# Side-chain replacements in an antibody Fv directed at L-rhamnose mutarotase

The starting design is an antibody Fv that sits across a largely helical surface of L-rhamnose mutarotase from Lentisphaerota. All structures and binding outcomes described here are computed, and none comes from an experiment.

Target sequence: MIRKAFYMEIQPGRIAEYTRVHNPIPEELAAIIKRHGVHNYSIFHHPGTNAMFGYMEIESEEEFAKIGSYECCHKWWKQMTENLVCAAPGADKAKEEEMNEVFHLD

Starting design: VH: EVQLVQSGAEVKKPGESLKISCQAFGYTSTSGLIEWIRQMPGQGLEWIGLIASSYGDANYNENFKGQATLSADKSSSTAYLQWSSLKASDTAMYFCAREVYSGYGPTVLDYWGQGTMVTVSS VL: DVVMTQTPLSLPVTPGEPASISCTSGQSSLHSDGNTYLHWYLQKPGQSPKLLIYKVSNRASGVPDRFSGSGSGTDFTLKISRVEAEDVGVYFCSQILGTPTTFGQGTKLEIK

The predicted pose of the binder on its target:
Amino acid sequence: MIRKAFYMEIQPGRIAEYTRVHNPIPEELAAIIKRHGVHNYSIFHHPGTNAMFGYMEIESEEEFAKIGSYECCHKWWKQMTENLVCAAPGADKAKEEEMNEVFHLD
Amino acid sequence: EVQLVQSGAEVKKPGESLKISCQAFGYTSTSGLIEWIRQMPGQGLEWIGLIASSYGDANYNENFKGQATLSADKSSSTAYLQWSSLKASDTAMYFCAREVYSGYGPTVLDYWGQGTMVTVSS
Amino acid sequence: DVVMTQTPLSLPVTPGEPASISCTSGQSSLHSDGNTYLHWYLQKPGQSPKLLIYKVSNRASGVPDRFSGSGSGTDFTLKISRVEAEDVGVYFCSQILGTPTTFGQGTKLEIK
Repeated sequence: MIRKAFYMEIQPGRIAEYTRVHNPIPEELAAIIKRHGVHNYSIFHHPGTNAMFGYMEIESEEEFAKIGSYECCHKWWKQMTENLVCAAPGADKAKEEEMNEVFHLD
Repeated sequence: EVQLVQSGAEVKKPGESLKISCQAFGYTSTSGLIEWIRQMPGQGLEWIGLIASSYGDANYNENFKGQATLSADKSSSTAYLQWSSLKASDTAMYFCAREVYSGYGPTVLDYWGQGTMVTVSS
Repeated sequence: DVVMTQTPLSLPVTPGEPASISCTSGQSSLHSDGNTYLHWYLQKPGQSPKLLIYKVSNRASGVPDRFSGSGSGTDFTLKISRVEAEDVGVYFCSQILGTPTTFGQGTKLEIK
């Protein structure tokens, strides 16, 4: 399994709505994510800075990339631009920054 | 409860095309994955692909890219398998199957259509 | 693709006797939700496949308790404690985590 982590920022005042729409996420979105081998997917909020940390484990990069072929996923990512900080006005997806693993213990 | 009803058996000649329907009944969710599987006479099961029912996005077995096309019409809760330029070796029973989120959960094919026998005679 | 290997491919059984079918997957279908997405289907003559056992060991609705599934990792077993005439058909194991979905070759269970 490959561990992946990413950084985002929540817009001021949007954490409650973000949390509401993720609990639960739409059924088809959940099915797609699970079907393509995503495991242990969590998103953490740091209240003091509004930093958001996503963590997941994937079976392979090839299988994970197939998630990007679904309009269901693109509609979801576009919707999340209302809650998350984007790199530019009118973006189709929130700004995500890949993080480097510096420690792991089994 | 979900039922999957497929269109009737077809007899085709080589070079003809095929379009099979799979209609869901008792369908209270607009979302889910519909998978297509075929079984050649006396043989095992072969996955053709899947389609996400909400927007019609599909993923295919590499062996059938260019031959099989999956589509969905969410207004009628119907998925379609199209097969271009049939060969005698495409003679098979074709099944649709789907997971129901409220059933045994995602990634479990708990409902199968009755199958559509397609005979391609030279 | 995840190769699924079943043994035996042909299983003649005397009614009332036990039967056992092995399935080996080329890689684990264990998900972080704690489930292994390894399933068993029964295809009775002239019918579509029907879910028999899901997630290794859970019987689908209406499946008699003489059917049981077990295993972990990549090695799985379907057992029938006492075979009945209605159990004839082809048994398939399948994994469905990642694409493509793959199936074992099938085990044809017949009455001797």

Numbering is sequential along each chain. Binder residues carry the prefix VH or VL, and residues without a prefix belong to the target.

Both chains converge on target Arg35. It forms a salt bridge with VH Glu35, hydrogen bonds with VL Gly98 and VL Thr101, and lies against VH Leu33, VH Leu50, VH Thr107 and VL Ile96. On one side, CDR-H1 and CDR-H2 hydrogen bond to Glu28, and CDR-H2 covers Tyr70, Glu71, Cys72 and Lys75. On the other, CDR-L1 meets Lys34 and His39, while VL Thr99 reaches Glu63 and Lys66.

Each candidate is built from, and compared with, the parent sequence, meaning the best design up to that point.

## CDR-H2 and the light-chain loops

Candidate 1 combines VH Leu50Val, VH Tyr55Ile and VL Leu97Tyr, and is predicted to bind far worse. In the parent sequence, VH Leu50 rests on Arg35 and Tyr70, VH Tyr55 covers Glu71, Cys72 and Lys75, and VL Leu97 only grazes the target. Smaller, branched VH side chains may leave that packing incomplete, but the candidate has no reliable pose to confirm this.

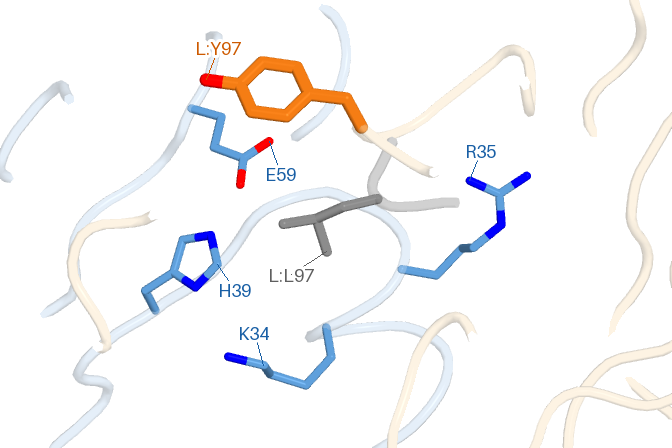
VL Leu97Tyr near Lys34, Arg35, His39 and Glu59, with the old side chain gray, the new one orange and target residues blue. In every panel, a dashed line is a polar contact in that particular model; the discussion ignores those that don't recur across predictions.

For candidate 2, with VH Ser53Thr, VH Asp57Thr and VL Ile96Ser, the predicted effect is positive. VH Thr53 gains a hydrogen bond from its backbone to Glu28, and VL Ser96 trades packing against Arg35 for a backbone hydrogen bond. VH Thr57 still meets Tyr70 and bonds to the Glu71 backbone. VH Ala52 settles against Glu28, while VH Asn59 loses its bond to Tyr70 and VH Pro106 leaves Ala31. The new polar contacts plausibly outweigh the losses, and all three replacements enter the parent sequence.

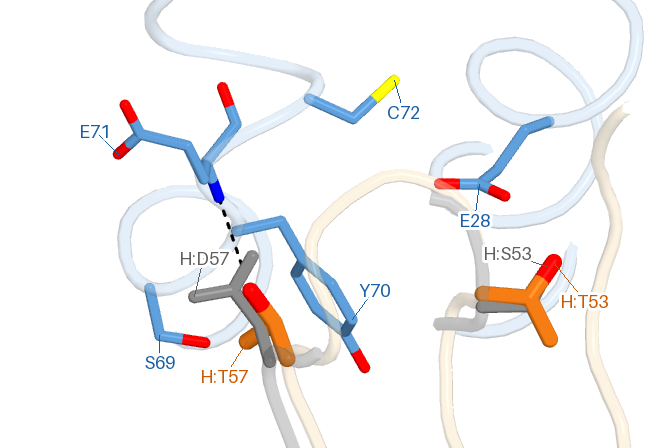
VH Asp57Thr and VH Ser53Thr with target Glu28, Tyr70 and Glu71.

Candidate 3, pairing VH Ser102Arg with VL Tyr37Trp, is computed to be favorable. VL Tyr37 has no persistent contact, whereas the larger indole reaches His39. VH Ser102 brushes Lys34, and the arginine finds no lasting partner in this model. Ring packing is the more visible explanation, although neither replacement is tested alone. Both are carried forward.

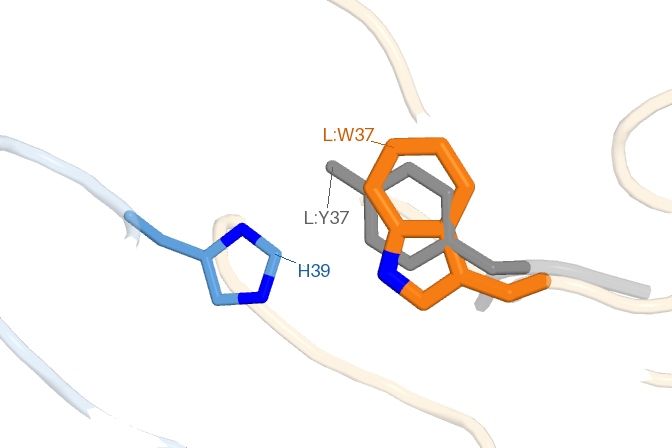
VL Tyr37Trp beside target His39.

Candidate 4 introduces VH Gly103Lys, VH Gly105Glu and VL Trp37Tyr, a set expected to hurt greatly. No dependable complex emerges. The reversion removes the indole that meets His39, and replacing two glycines near Lys34 with long, charged residues may restrict the shapes available to CDR-H3.

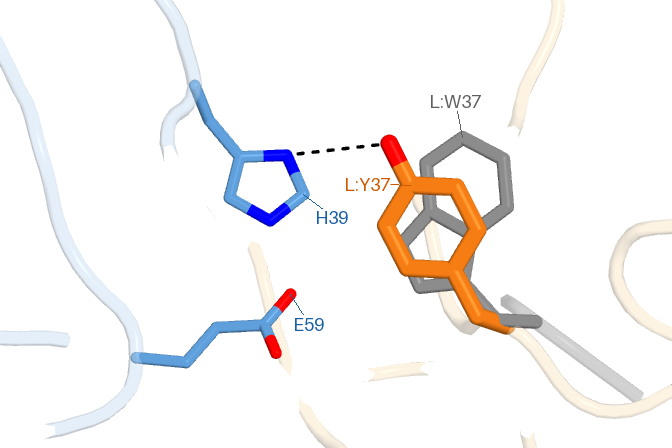
VL Trp37Tyr with target His39 and Glu59.

## Around target Arg35 and Glu28

In candidate 5, VL Trp37Phe and VL Thr101Ile are predicted to impair binding severely. Isoleucine lacks the hydroxyl with which VL Thr101 can bond to Arg35, and phenylalanine offers His39 a smaller ring. Either loss could matter, but the Fv cannot be placed with confidence.

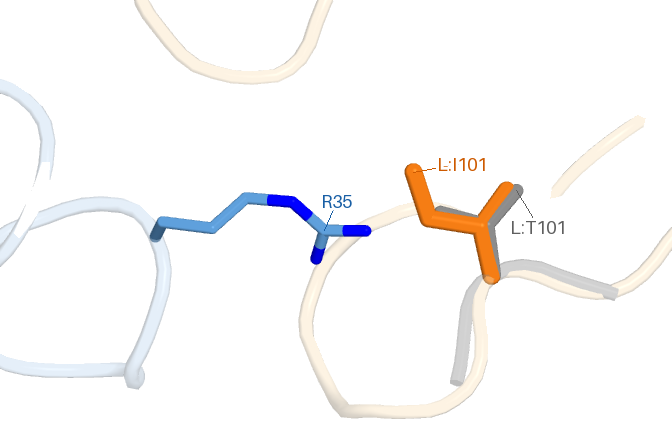
VL Thr101Ile beside target Arg35, with the candidate laid onto the parent pose.

Candidate 6 carries VH Leu33Gly, VH Asn59Ser and VL Ser96Thr, and its predicted effect is negative. The Fv adopts a different pose, in which VH Ser59 meets Gly13 and Ala16, VH Gly33 skims Arg20, and VL Thr96 has no stable partner. Removing the leucine that covers Ala31 and Arg35 may loosen the hold on the original site.

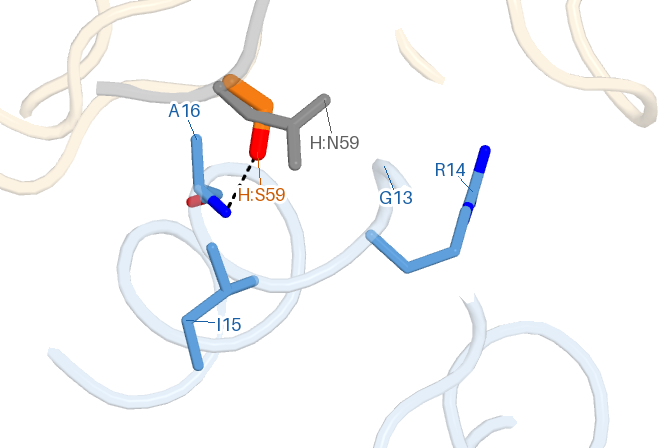
VH Asn59Ser near target Gly13 through Ala16, with the parent binder laid onto the new pose.

With VH Glu35Arg, VH Ser54Lys and VH Tyr101Leu, candidate 7 is computed to be strongly unfavorable. Its pose is unresolved, but charge reversal is a likely contributor, since the salt-bridge partner of target Arg35 becomes another arginine. The candidate also gives up the serine hydroxyl at Glu28 and a tyrosine that lightly touches Glu27.

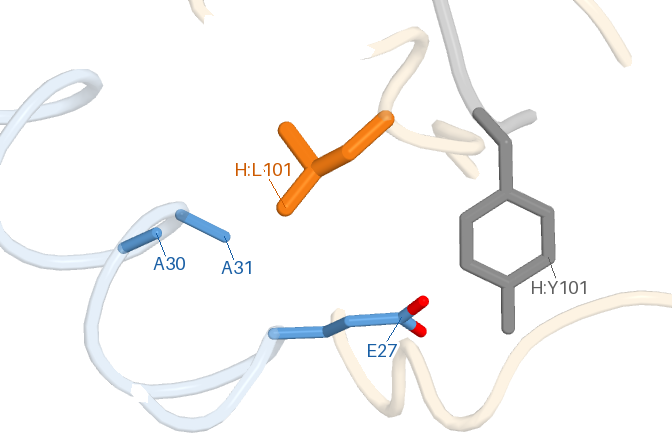
VH Tyr101Leu near Glu27, Ala30 and Ala31, superposed on the parent pose.

Candidate 8, with VH Gly32Ser and VL Trp37Tyr, is predicted to bind worse. VH Ser32 keeps the backbone hydrogen bond that glycine makes to Glu28, whereas VL Tyr37 scarcely reaches His39. Elsewhere, VL Ser32 gains contact with Met1 and VL Thr99 loses its packing against Arg35. The result fits a preference for the larger ring, though a cost from the new serine cannot be excluded.

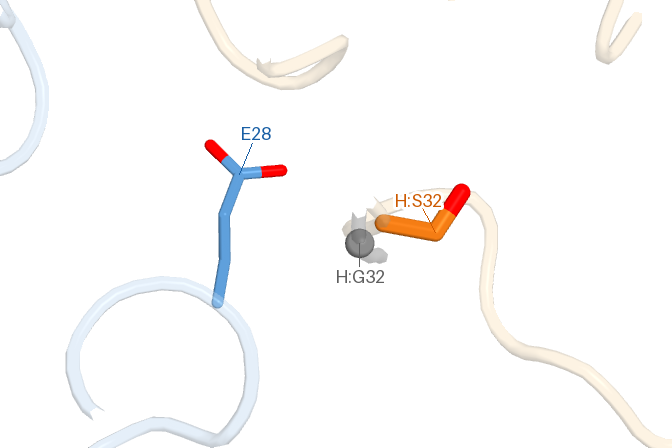
VH Gly32Ser beside target Glu28.

## The Tyr70 patch and the CDR3 loops

VH Ala52Ile and VH Tyr104Ser, in candidate 9, have a strongly negative predicted effect. The methyl group of VH Ala52 fits among Glu28, Ile32 and Tyr70, where isoleucine may be too bulky. VH Tyr104 has only a glancing contact with Lys34 but could support its own loop. Without a trustworthy pose, both explanations remain tentative.

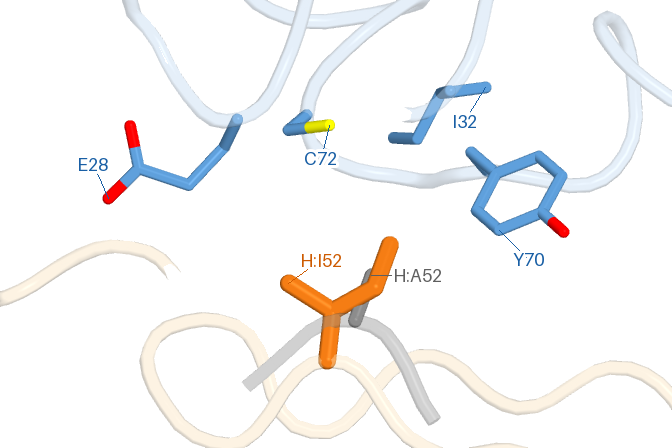
VH Ala52Ile among target Glu28, Ile32, Tyr70 and Cys72.

Candidate 10 brings together VH Leu33Phe, VH Leu50Phe and VH Tyr55Met, and is predicted to bind much worse. No convincing arrangement is found. Both leucines border Arg35 in the parent sequence, so rigid rings could crowd it, while methionine lacks the flat face that tyrosine presents to Glu71, Cys72 and Lys75.

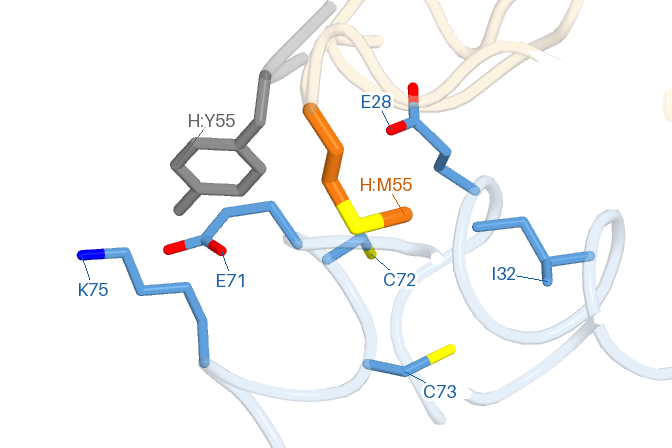
VH Tyr55Met near Glu71, Cys72 and Lys75, superposed on the parent pose.

In candidate 11, VH Tyr101Phe and VL Thr99Pro are expected to hurt substantially. VL Thr99 bonds to Glu63 through its backbone and to both Glu63 and Lys66 through its side chain. Proline has neither an amide hydrogen nor a hydroxyl, which suggests a greater cost than trimming VH Tyr101 at its faint contact with Glu27. The candidate's own contacts are uncertain.

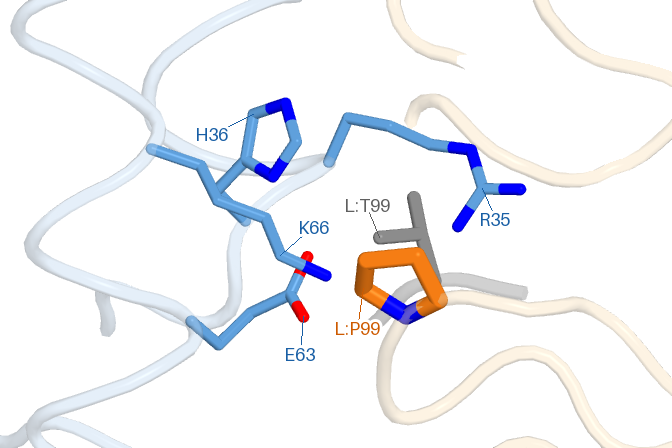
VL Thr99Pro with Arg35, His36, Glu63 and Lys66, superposed on the parent pose.

Candidate 12, containing VH Tyr104Lys and VH Thr107Val, is computed to be unfavorable. VH Lys104 remains marginal to Lys34, as the tyrosine is, and VH Val107 rests against Lys34 where threonine only brushes Arg35. These contacts do not explain the decline, although an added positive charge near Lys34 may contribute.

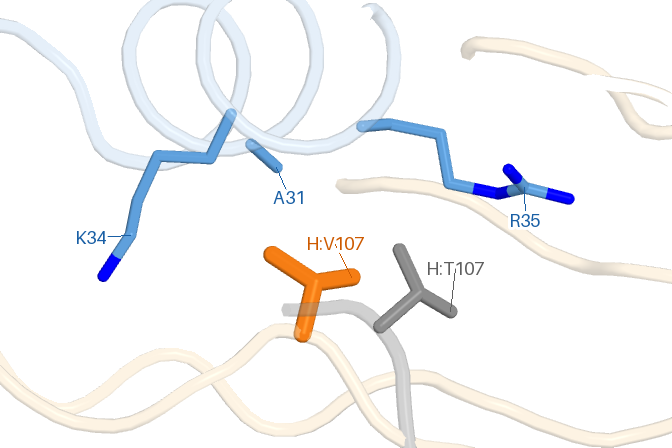
VH Thr107Val with target Ala31, Lys34 and Arg35.

Candidate 13 pairs VH Ser31Asp with VH Glu35Phe, which together are predicted to impair binding sharply. Phenylalanine cannot maintain the salt bridge to Arg35, and aspartate brings negative charge close to Glu28. No pose is well supported, but both charge changes appear poorly matched to this helix.

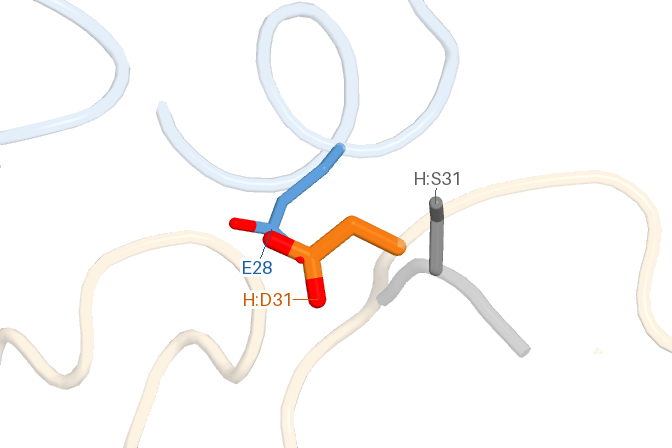
VH Ser31Asp beside target Glu28, superposed on the parent pose.

## The Glu71 and Glu59 flanks

Candidate 14, with VH Ser29Phe, VH Thr57Asp and VL Gly34Ala, is predicted to bind better. The restored VH Asp57 adds packing against Glu71 while keeping the Tyr70 contact and the bond to the Glu71 backbone. Neither VH Phe29 nor VL Ala34 consistently touches the target. However, VH Glu99 gains a salt bridge to Arg35, and VH Ser31 now meets Glu27 and bonds backbone to backbone with Glu28.

In exchange, VH Gly32 loses its bond to Glu28, and packing lapses between VH Ala52 and Glu28 and between VL Thr99 and Arg35. The benefit may be indirect, through loop adjustment, especially as the opposite replacement at VH position 57 also occurs in a favorable candidate. All three replacements join the parent sequence.

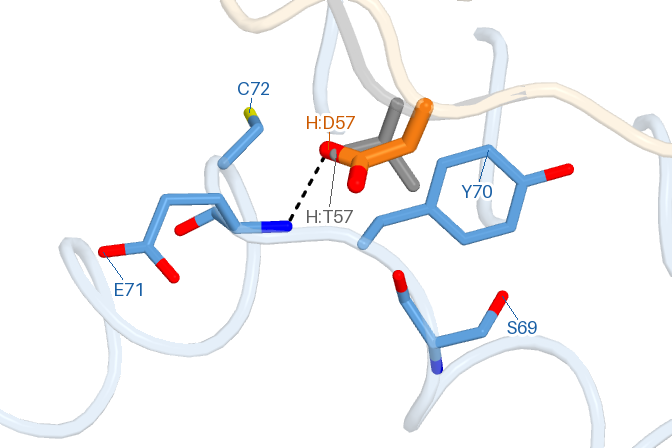
VH Thr57Asp with target Ser69, Tyr70, Glu71 and Cys72.

For VH Thr107Ile and VL Gly98Leu, in candidate 15, the predicted effect is negative. VH Ile107 gains packing against Arg35, VL Leu98 against Glu59 and VL Thr99 against Glu63, but the backbone bond from VL Gly98 to Arg35 disappears. Extra nonpolar contact with charged residues seems a poor substitute for that bond.

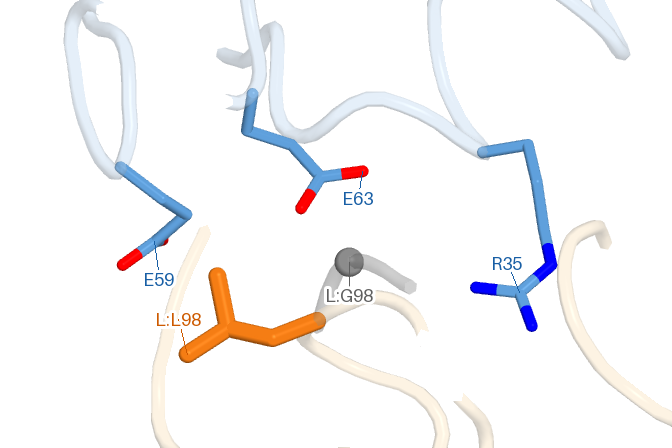
VL Gly98Leu with target Arg35, Glu59 and Glu63.

Candidate 16 combines VH Asp57Thr, VL Ala34Gly and VL Trp37Asp, and is computed to be unfavorable. VH Thr57 preserves the bond to the Glu71 backbone, and VL Gly34 makes no lasting contact. VL Asp37 gives up the indole's packing against Lys34 and His39 and places a carboxylate near Glu59. Lost packing and repulsion probably outweigh new hydrogen bonds from VL His31 to Glu59 and from VL Ser32 to Asn40.

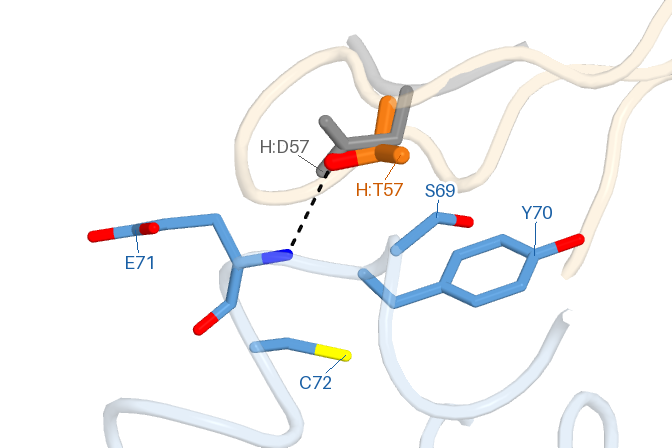
VH Asp57Thr alongside target Ser69 through Cys72.

VH Asp57Tyr and VL Trp37Gln make up candidate 17, which is predicted to bind far worse. The modelling does not settle on a complex. Tyrosine may be too large for the site beside Tyr70 and Glu71 that accepts aspartate or threonine, and glutamine offers no aromatic surface to Lys34 and His39.

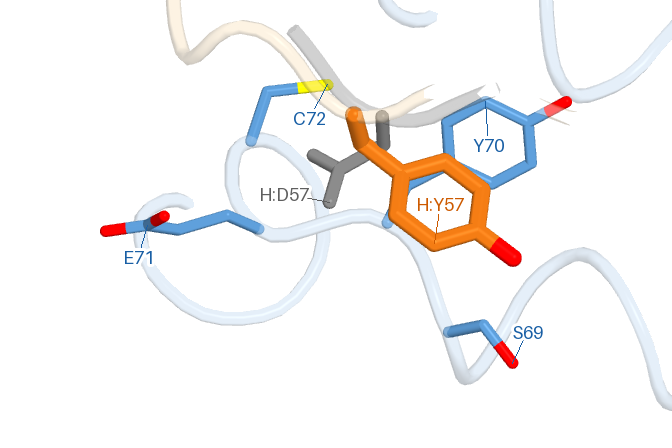
VH Asp57Tyr alongside target Ser69 through Cys72.

In candidate 18, VL Trp37Phe and VL Thr99Pro are expected to hurt markedly. VL Phe37 fails to keep the contacts with Lys34 and His39. VL Pro99 leans on Arg35 and His36 but forfeits the hydrogen bonds to Glu63 and Lys66. VL Gly98 also loses its bond to Arg35, and VH Ser31 its packing against Glu27, suggesting that the disturbance spreads.

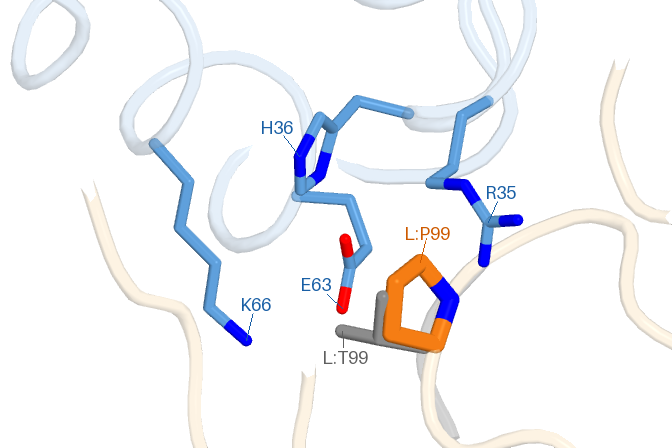
VL Thr99Pro with target Arg35, His36, Glu63 and Lys66.

## The interface as a whole

Candidate 14 is the best design overall and is predicted to bind far better than the start, with a confidently modelled interface. It retains VH Ser29Phe, VH Ser53Thr, VH Ser102Arg, VL Gly34Ala, VL Tyr37Trp and VL Ile96Ser. In this complex, VH Arg102 forms a salt bridge with Glu27 that is not seen in candidate 3.

Final design: VH: EVQLVQSGAEVKKPGESLKISCQAFGYTFTSGLIEWIRQMPGQGLEWIGLIATSYGDANYNENFKGQATLSADKSSSTAYLQWSSLKASDTAMYFCAREVYRGYGPTVLDYWGQGTMVTVSS VL: DVVMTQTPLSLPVTPGEPASISCTSGQSSLHSDANTWLHWYLQKPGQSPKLLIYKVSNRASGVPDRFSGSGSGTDFTLKISRVEAEDVGVYFCSQSLGTPTTFGQGTKLEIK

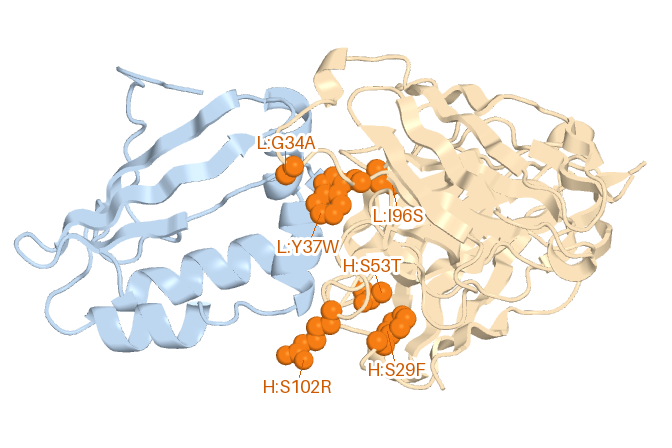
The whole final complex, with the target pale blue, the binder pale orange and side chains that differ from the start as orange spheres.

Because every candidate changes several residues, preferences at single positions are inferred. The predictions favor enclosing target Arg35 with acidic partners at VH positions 35 and 99, leucines at VH positions 33 and 50, and hydrogen bonds from VL Gly98 and VL Thr101. Around this center, they favor small polar residues at VH positions 31, 53 and 54 for Glu28, and threonine at VL position 99 for Glu63 and Lys66. Broad rings suit the flanks, with VL Trp37 against Lys34 and His39, and VH Tyr55 over Glu71, Cys72 and Lys75. Beside Tyr70, the favored side chains are compact: alanine at VH position 52, and aspartate or threonine at VH position 57.

The predictions disfavor added bulk at these close-fitting sites, like charges facing Arg35, Glu28 or Glu59, and proline or other nonpolar residues that remove the hydrogen bonds of CDR-L3.